Mutating an antibody Fv against a GntR family regulator

The target is a DNA-binding GntR family transcriptional regulator from Rhizobium.

Target sequence: MRTHLEVVHALSDLLRRLRLRPPSQIRFRTIANTPTTVKFSRHELLNALYALEYEGVIALHNDHSFSVLKPSSAI

Starting Fv, with VH and VL each numbered sequentially: VH: QVQLQQPGADLVRPGVSVKLSCKASGYDFTSFNMNWVKQRPGQGLEWIGMIDPGTGTTRLSQKFKDKATLTVDKSSSTAYMQLSSPTSEDSAVYYCARSPSRLQTFQYWGQGTLVTVSA VL: DIVLTQSPASLTVSLGQRATISCRASKSVEFWEGNLLEWYQQKPGQPPKLLIYRASFLASGIPARFSGSGSRTDFTLTINPVEADDVATYYCQQSKEFPATFGGGTKLEIK

Predicted starting complex, target first:
């Protein structure tokens, strides 16, 4: 079974590689459809996003997009 | 490690405004909201309001709109809450608590300041 | 404002038993595919301690004998098995809408 921490690390690595400047917005589907994330279930990815929100890395929005709140060097 | 430091107690005369402090350390002060929560002795928890330290933007519950003023000093990573015209109803423990910018989940709390309004 | 109603107000259980605490919200707390409901433990003289966020996720350092469940308006905190260290008051809190609001609390005692 894949650990929650593995999914969080993979998602963090992806966000870092995107080199976004805060407060850049990304749609959830964009993140869900990359080669590094396509292997994770929707549930696993959402739980990882919730963990990142809890840690202050991202902010979730009503339109199923989110903002990256930390520069890539801090992720 | 994240820490929120509050003075343990403050004795206040009625009508004399008091300014409570919450000094943050161990994280980027402007990346999280600072919240204030009231708890009267033996009673539950009541959210007062929050401040975004990066912008200075505040949001207060309606009940505290004319009672509390929230400010920050970014240079000292310190949040403040001023209580105007205190009465015995304001005697309580006041906590500061950190939340993510759009999520009011409070993982880190100060130890609370017991405010006693002598009456 | 979203009103949270906790039950029971107090609860006495034996060591090793299951404790179940209920929280009902006056309005759905769904956001994205989860529920913005938190659970806290508070011991006398201490600040609240986050146990559960988004209804069912354990906060950092919280043992797995704490669990949360429920959706939309009806939520449950379960402590199984109850240990001596669990004597405290437990609060639910919603983070869906401003102002954040808390339930009235449930005091857990061990007989």

All structures and changes in binding described here are computed predictions, not measurements.

What happens with VH S101Y and VL W32T? VH S101 grazes target A59 and L69. VL W32 lies against target F28, L46, L49, L60, H64 and S65 and hydrogen-bonds to the H61 backbone.

Result: The pair is predicted to be very damaging, and no reliable binding pose emerges. Threonine probably cannot fill the tryptophan's largely hydrophobic site, though the VH mutation may contribute.

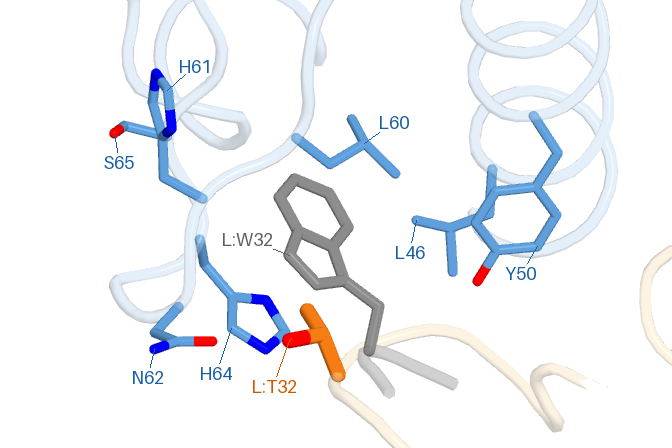
VL W32T on the earlier pose, with the old side chain gray, the new one orange and target residues, including L46, L60 and H64, blue. Each close-up shows one of several predicted models, with close polar atoms joined by dashes; the text goes by what most predictions agree on, which may be fewer bonds.

How do VL W32Y and E33Y fare? Beside the tryptophan's site, VL E33 forms a salt bridge with target R42, touches L46 and hydrogen-bonds through its backbone to Y50.

Result: This candidate comes out far behind in the prediction, without a dependable pose. The smaller ring at 32, the lost charge at 33, or both could be responsible.

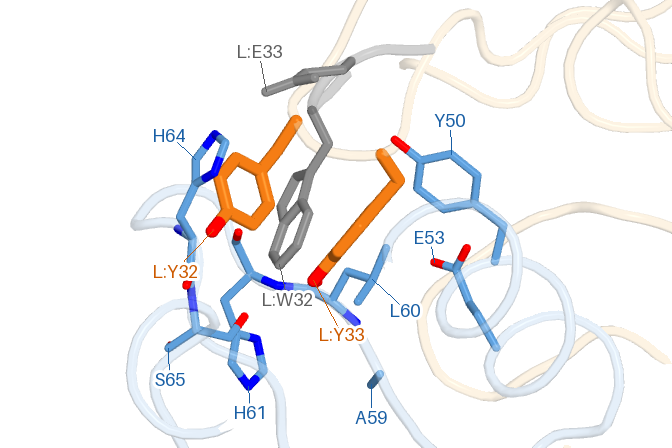
VL W32Y and E33Y on the earlier pose, near target Y50, L60 and H64.

What does VH F32Y do, where the phenylalanine rests against target E55 and G56?

Result: It is computed to be favorable and is carried forward. The tyrosine hydrogen-bonds to target K70 and the E55 backbone, so its hydroxyl seems to suit this polar spot. Elsewhere, VL W32 gains contact with target Y50, while VH P100 and R102 lose their packing against target Y54 and A59.

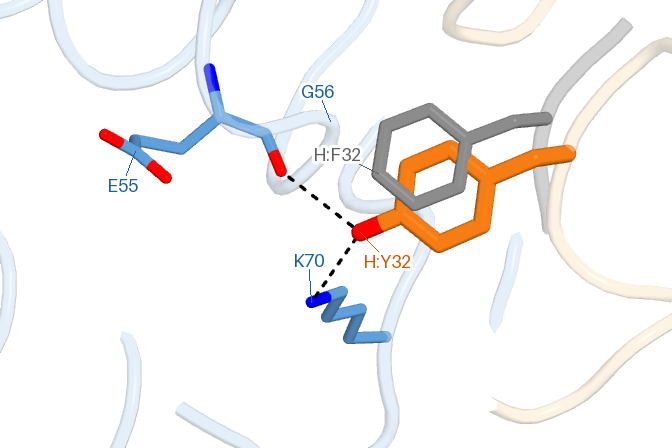
VH F32Y with target E55, G56 and K70.

What follows from VH P100N with VL F31M? The proline touches target G56, and the phenylalanine lies along target L60, H61 and N62.

Result: The mutations are expected to reduce affinity sharply, and the Fv cannot be placed with confidence. Losing the proline's rigidity or the flat aromatic face could each explain this.

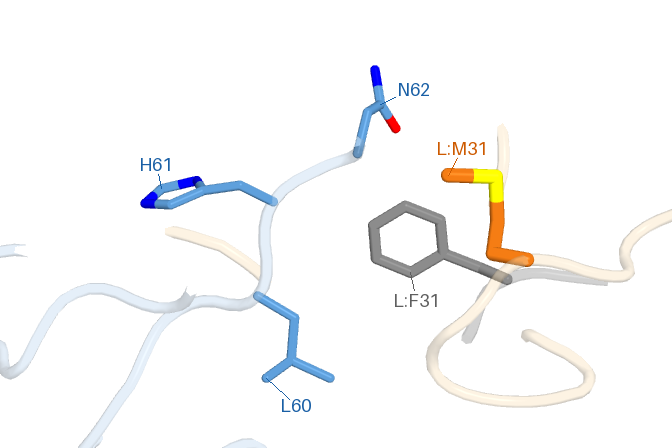
VL F31M on the earlier pose, beside target L60, H61 and N62.

How does CDR-H3 respond to VH S101I, L103A and T105I? The serine skims target A59 and L69, the leucine meets target E53, and the threonine meets target Y54.

Result: The trio is predicted to be tolerated, with about no change, and is not kept. VH A103 and I105 retain the old contacts, VH I101 finds no stable partner, and VH R102 regains target A59. A large side chain at VH 103 appears dispensable.

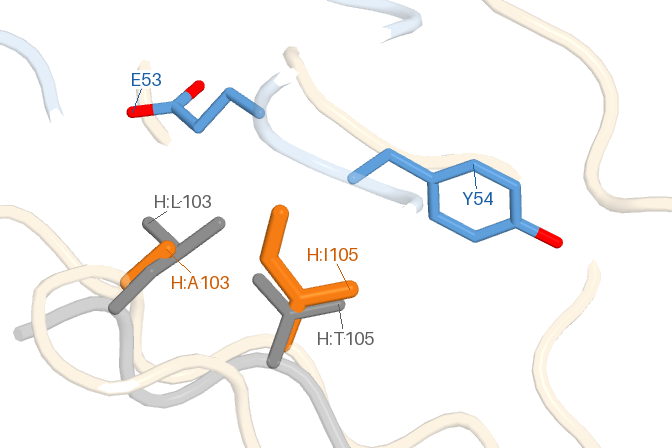
VH L103A and T105I with target E53 and Y54.

What about VH L103K with VL E33Y and G34Q? The leucine touches target E53, the glutamate engages target R42 and L46, and the glycine brushes target Y50.

Result: The combination is computed to be strongly unfavorable and yields no trustworthy pose. Removing the salt bridge to target R42 is one plausible cause, and crowding at VL 34 is another.

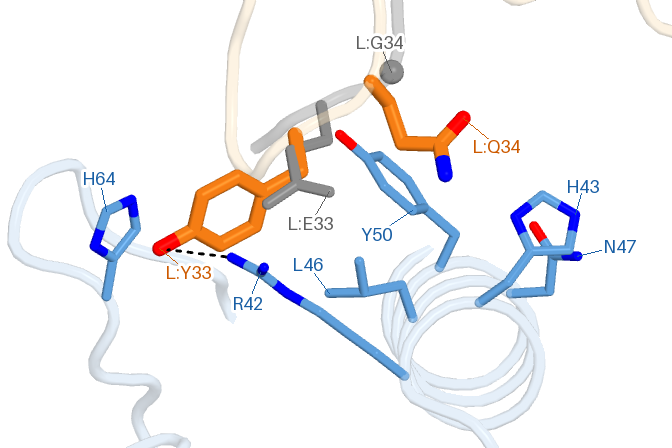
VL E33Y and G34Q near target R42, L46, N47 and Y50.

What comes of VH L103A, VH Q107K and VL L36K? VH L103 touches target E53, VH Q107 contacts and hydrogen-bonds to target Y54, and VL L36 has no consistent target contact.

Result: This candidate comes out ahead in the prediction and becomes the best design so far. VH K107 stays against target Y54 and forms a salt bridge with E55, while VL K36 forms one with target E53, which VH A103 now only grazes. VL G34 gains a backbone hydrogen bond to target Y50, and VL Y53 reaches target A51. Charge pairing with the two glutamates is the likely benefit, though neither lysine is tested alone.

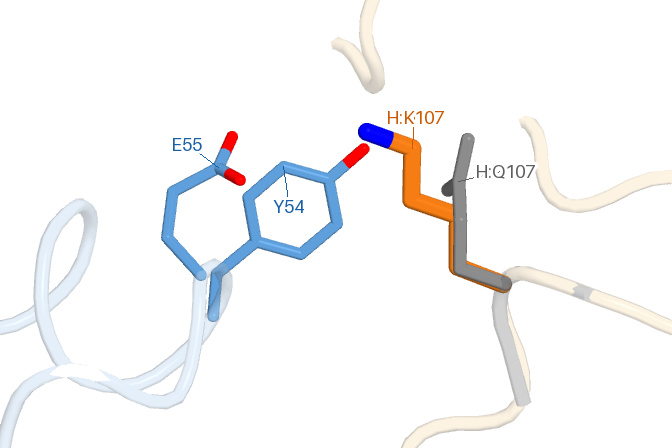
VH Q107K with target Y54 and E55.

How do VL Y53M and R54Y affect things? The framework tyrosine covers target Y50, A51 and Y54, and the arginine lies against target Y50 while forming a salt bridge with E53.

Result: A large reduction in affinity is expected. VL M53 touches only target Y54, while VL Y54 keeps the contact with target Y50 but offers E53 a hydrogen bond in place of the salt bridge. Backbone hydrogen bonds from VL W32 and S60 to the target also disappear. Thinner packing and weaker charge pairing may both matter.

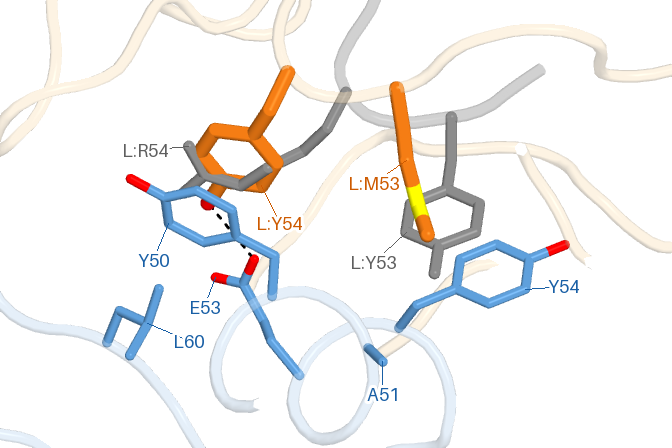
VL Y53M and R54Y with target Y50, A51, E53 and Y54.

What does VL Y53Q do alone, replacing the ring that covers target Y50, A51 and Y54?

Result: It is predicted to be severely damaging, leaving the pose uncertain. A flexible, polar glutamine apparently cannot replace a broad ring against this target helix.

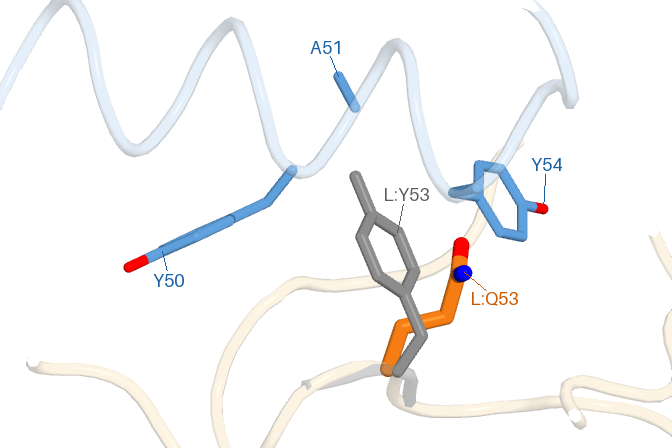
VL Y53Q on the earlier pose, beside target Y50, A51 and Y54.

Where do VH Y32L, VL G34P and VL Y53K lead? VH Y32 hydrogen-bonds to target K70 and the E55 backbone, the VL G34 backbone bonds to target Y50, and VL Y53 covers target Y50, A51 and Y54.

Result: The prediction puts this candidate far behind, with no settled pose. Both tyrosines are gone and proline restricts the backbone, so any of the three mutations could contribute.

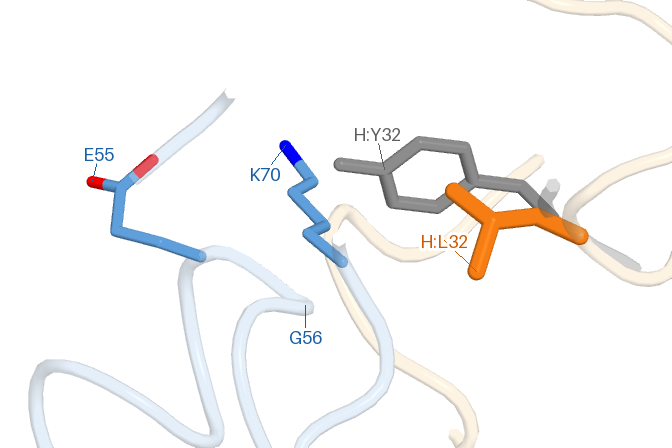
VH Y32L on the earlier pose, near target E55, G56 and K70.

What if VH Y32D, VL Y53R and VL R54E are combined? VH Y32 bonds to target E55 and K70, VL Y53 meets target Y50, A51 and Y54, and VL R54 engages target Y50 and E53.

Result: The set is computed to be highly unfavorable, and no credible pose is found. Besides removing two rings, it would put acidic side chains near target E55 and E53, where repulsion is likely.

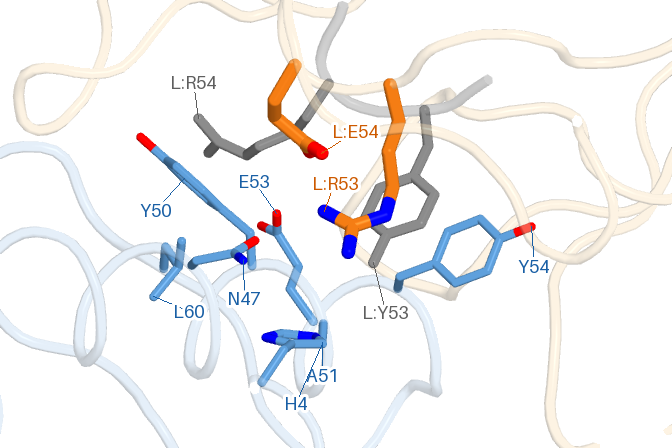
VL Y53R and R54E with target Y50, A51, E53 and Y54.

What is the effect of VH P100I, where the proline sits against target G56?

Result: It is expected to reduce affinity. The isoleucine only skims target E53, Y54 and G56, VH Y32 loses its hydrogen bonds to the target, and VL Y53 loses target A51. The proline may hold CDR-H3 in a shape that lets other residues seat properly.

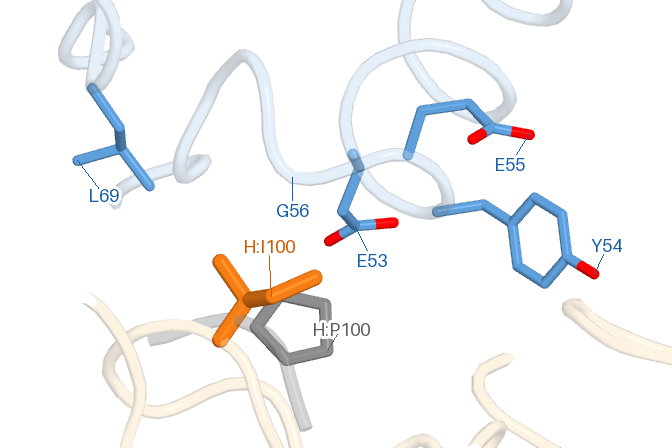
VH P100I near target E53, Y54, E55 and G56.

How do VL G34N, R54G and F57L perform? The glycine's backbone bonds to target Y50, the arginine engages target Y50 and E53, and the phenylalanine rests on target N47 and Y50.

Result: Together they are computed to be unfavorable. VL N34 hydrogen-bonds to target N47 and touches Y50, but VL G54 hardly reaches target Y50 and VL L57 keeps only target N47. The lost salt bridge and packing, along with lost backbone bonds from VL W32 and S60, probably outweigh the gains.

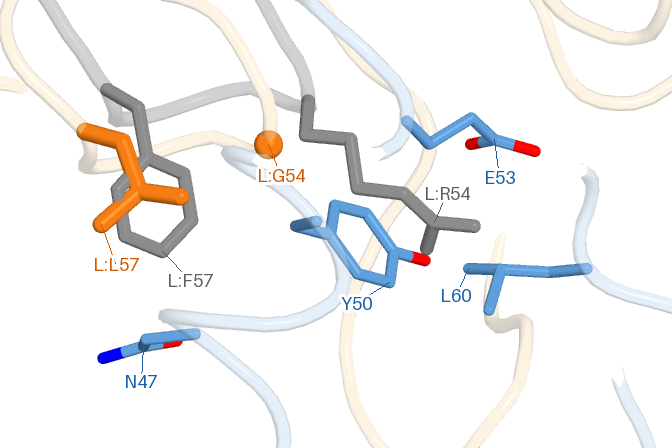
VL F57L and R54G with target N47, Y50 and E53.

What do VH N33D and S101I bring? The asparagine has no stable target contact, and the serine lightly touches target A59 and L69.

Result: The pair is predicted to be advantageous, and both mutations join the best design so far. VH I101 now packs against target L69, while VH P100 gains a contact and VL S60 a hydrogen bond with target Y54. Added hydrophobic contact may help, but S101I was also part of an earlier neutral candidate. VH D33 has no steady partner on the target, so contacts leave its role unexplained.

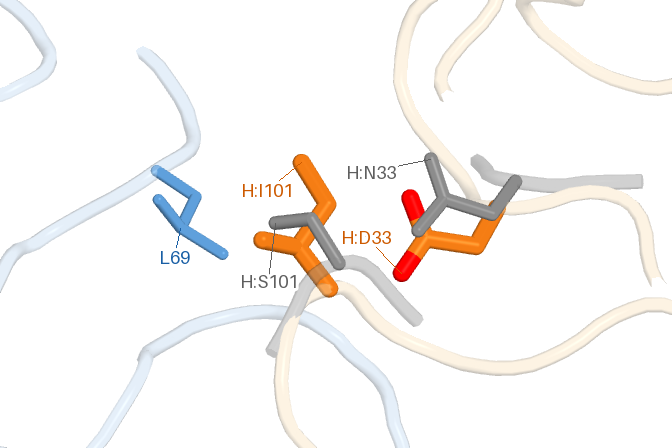
VH S101I and N33D with target L69.

What happens with VL G34H and R54T? The glycine's backbone bonds to target Y50, and the arginine touches that ring and pairs with target E53.

Result: The candidate falls far behind in the prediction. VL H34 contacts target L46 and Y50 and hydrogen-bonds to N47, and VL T54 still touches target Y50. Again, new contacts at VL 34 do not seem to compensate for losing the arginine's salt bridge, and the added bulk may have its own cost.

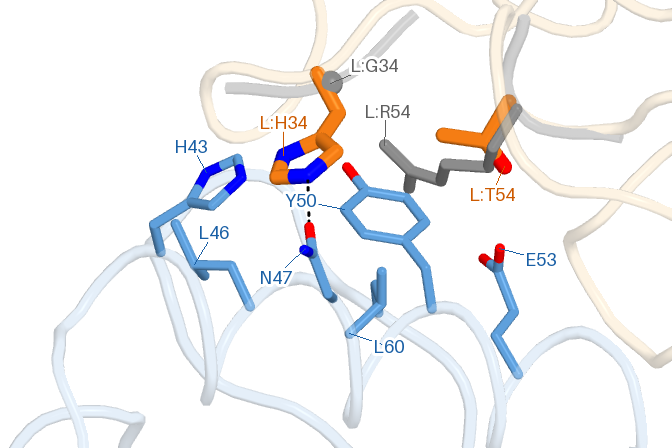
VL G34H and R54T near target L46, N47, Y50 and E53.

How does VL F31I compare, given that the phenylalanine spans target L60, H61 and N62?

Result: It is expected to reduce affinity greatly. The isoleucine reaches only target N62, suggesting that hydrophobicity is not enough without the ring's reach and flat shape.

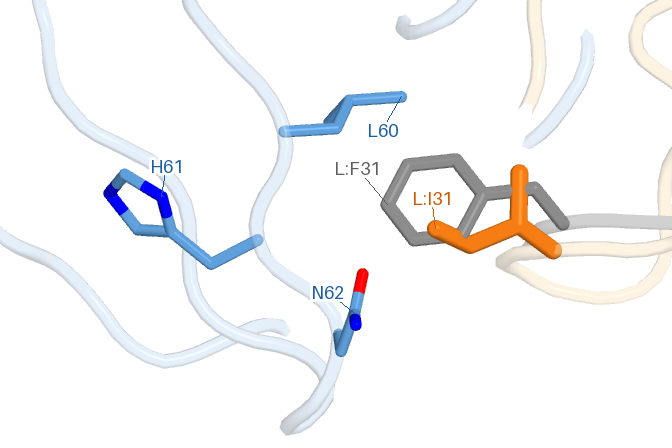
VL F31I with target L60, H61 and N62.

What about VH P100Q and A103G with VL W32L? The proline touches target Y54 and G56, and the alanine grazes target E53. The tryptophan fills the site around target F28, L46, L49 and L60 and hydrogen-bonds to Y50 and H61.

Result: These mutations are predicted to be very damaging. VL L32 keeps the backbone bond to target Y50 and touches L60, N62 and H64, but loses F28, L46, L49, H61 and S65. VH Q100 and G103 make little or no contact, and VH I101 leaves target L69. An underfilled tryptophan site is a likely cause, perhaps alongside a looser CDR-H3.

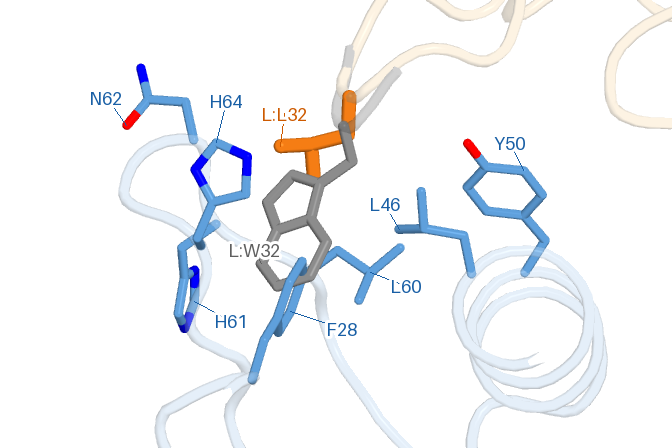
VL W32L with target F28, L46, Y50, L60 and H64.

What does VL F31Y do to the ring lying along target L60, H61 and N62?

Result: It comes out about level in the prediction and is not adopted. The tyrosine hydrogen-bonds to target N62 and the L60 backbone, and VH R102 also bonds to that backbone. These bonds may merely offset lost packing or the cost of shedding water.

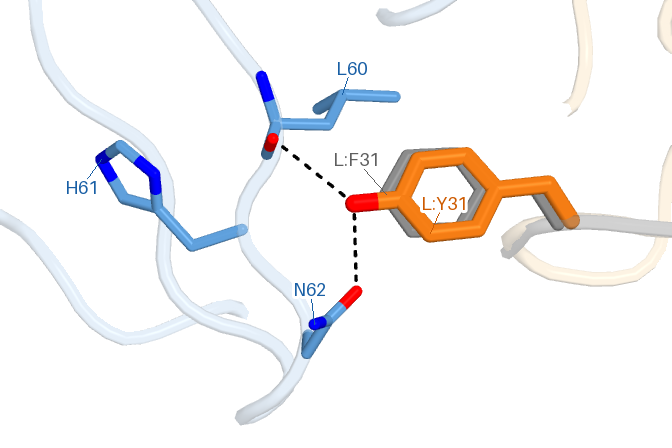
VL F31Y with target L60, H61 and N62.

The best design overall carries VH F32Y, N33D, S101I, L103A and Q107K with VL L36K. It comes out far ahead of the start in the prediction, with a confidently modelled interface.

Final sequence: VH: QVQLQQPGADLVRPGVSVKLSCKASGYDFTSYDMNWVKQRPGQGLEWIGMIDPGTGTTRLSQKFKDKATLTVDKSSSTAYMQLSSPTSEDSAVYYCARSPIRAQTFKYWGQGTLVTVSA VL: DIVLTQSPASLTVSLGQRATISCRASKSVEFWEGNKLEWYQQKPGQPPKLLIYRASFLASGIPARFSGSGSRTDFTLTINPVEADDVATYYCQQSKEFPATFGGGTKLEIK

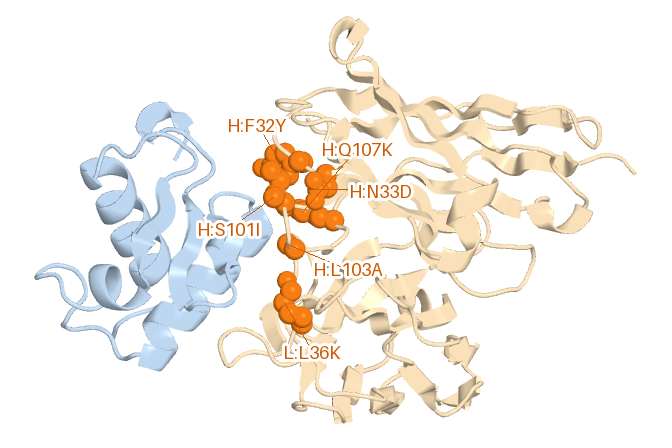
The final complex, with the target pale blue, the binder pale orange and side chains that differ from the start as orange spheres.

Against this target, the predictions favor an interface built on VL aromatics. They prefer tryptophan at VL 32 for the site around target F28, L46, L49 and L60, phenylalanine or tyrosine at VL 31 along target L60 to N62, and tyrosine at VL 53 against target A51 and Y54. VL F57 adds packing against target N47 and Y50.

Around these rings they appear to favor complementary charges, although these were only changed in combinations: VL E33 for target R42, and VL K36 and R54 for target E53. VH K107 lies against target Y54, but its salt bridge to E55 is absent from the final model. Elsewhere in VH, the favored residues are a hydrogen-bonding tyrosine at 32, proline at 100 and, less certainly, isoleucine at 101 against target L69, with alanine sufficient at 103.

The predictions argue against removing the rings at VL 31, 32 and 53, giving up the salt bridges to target R42 and E53, or replacing VH P100. Glycine remains the safest choice at VL 34, though it was never mutated alone.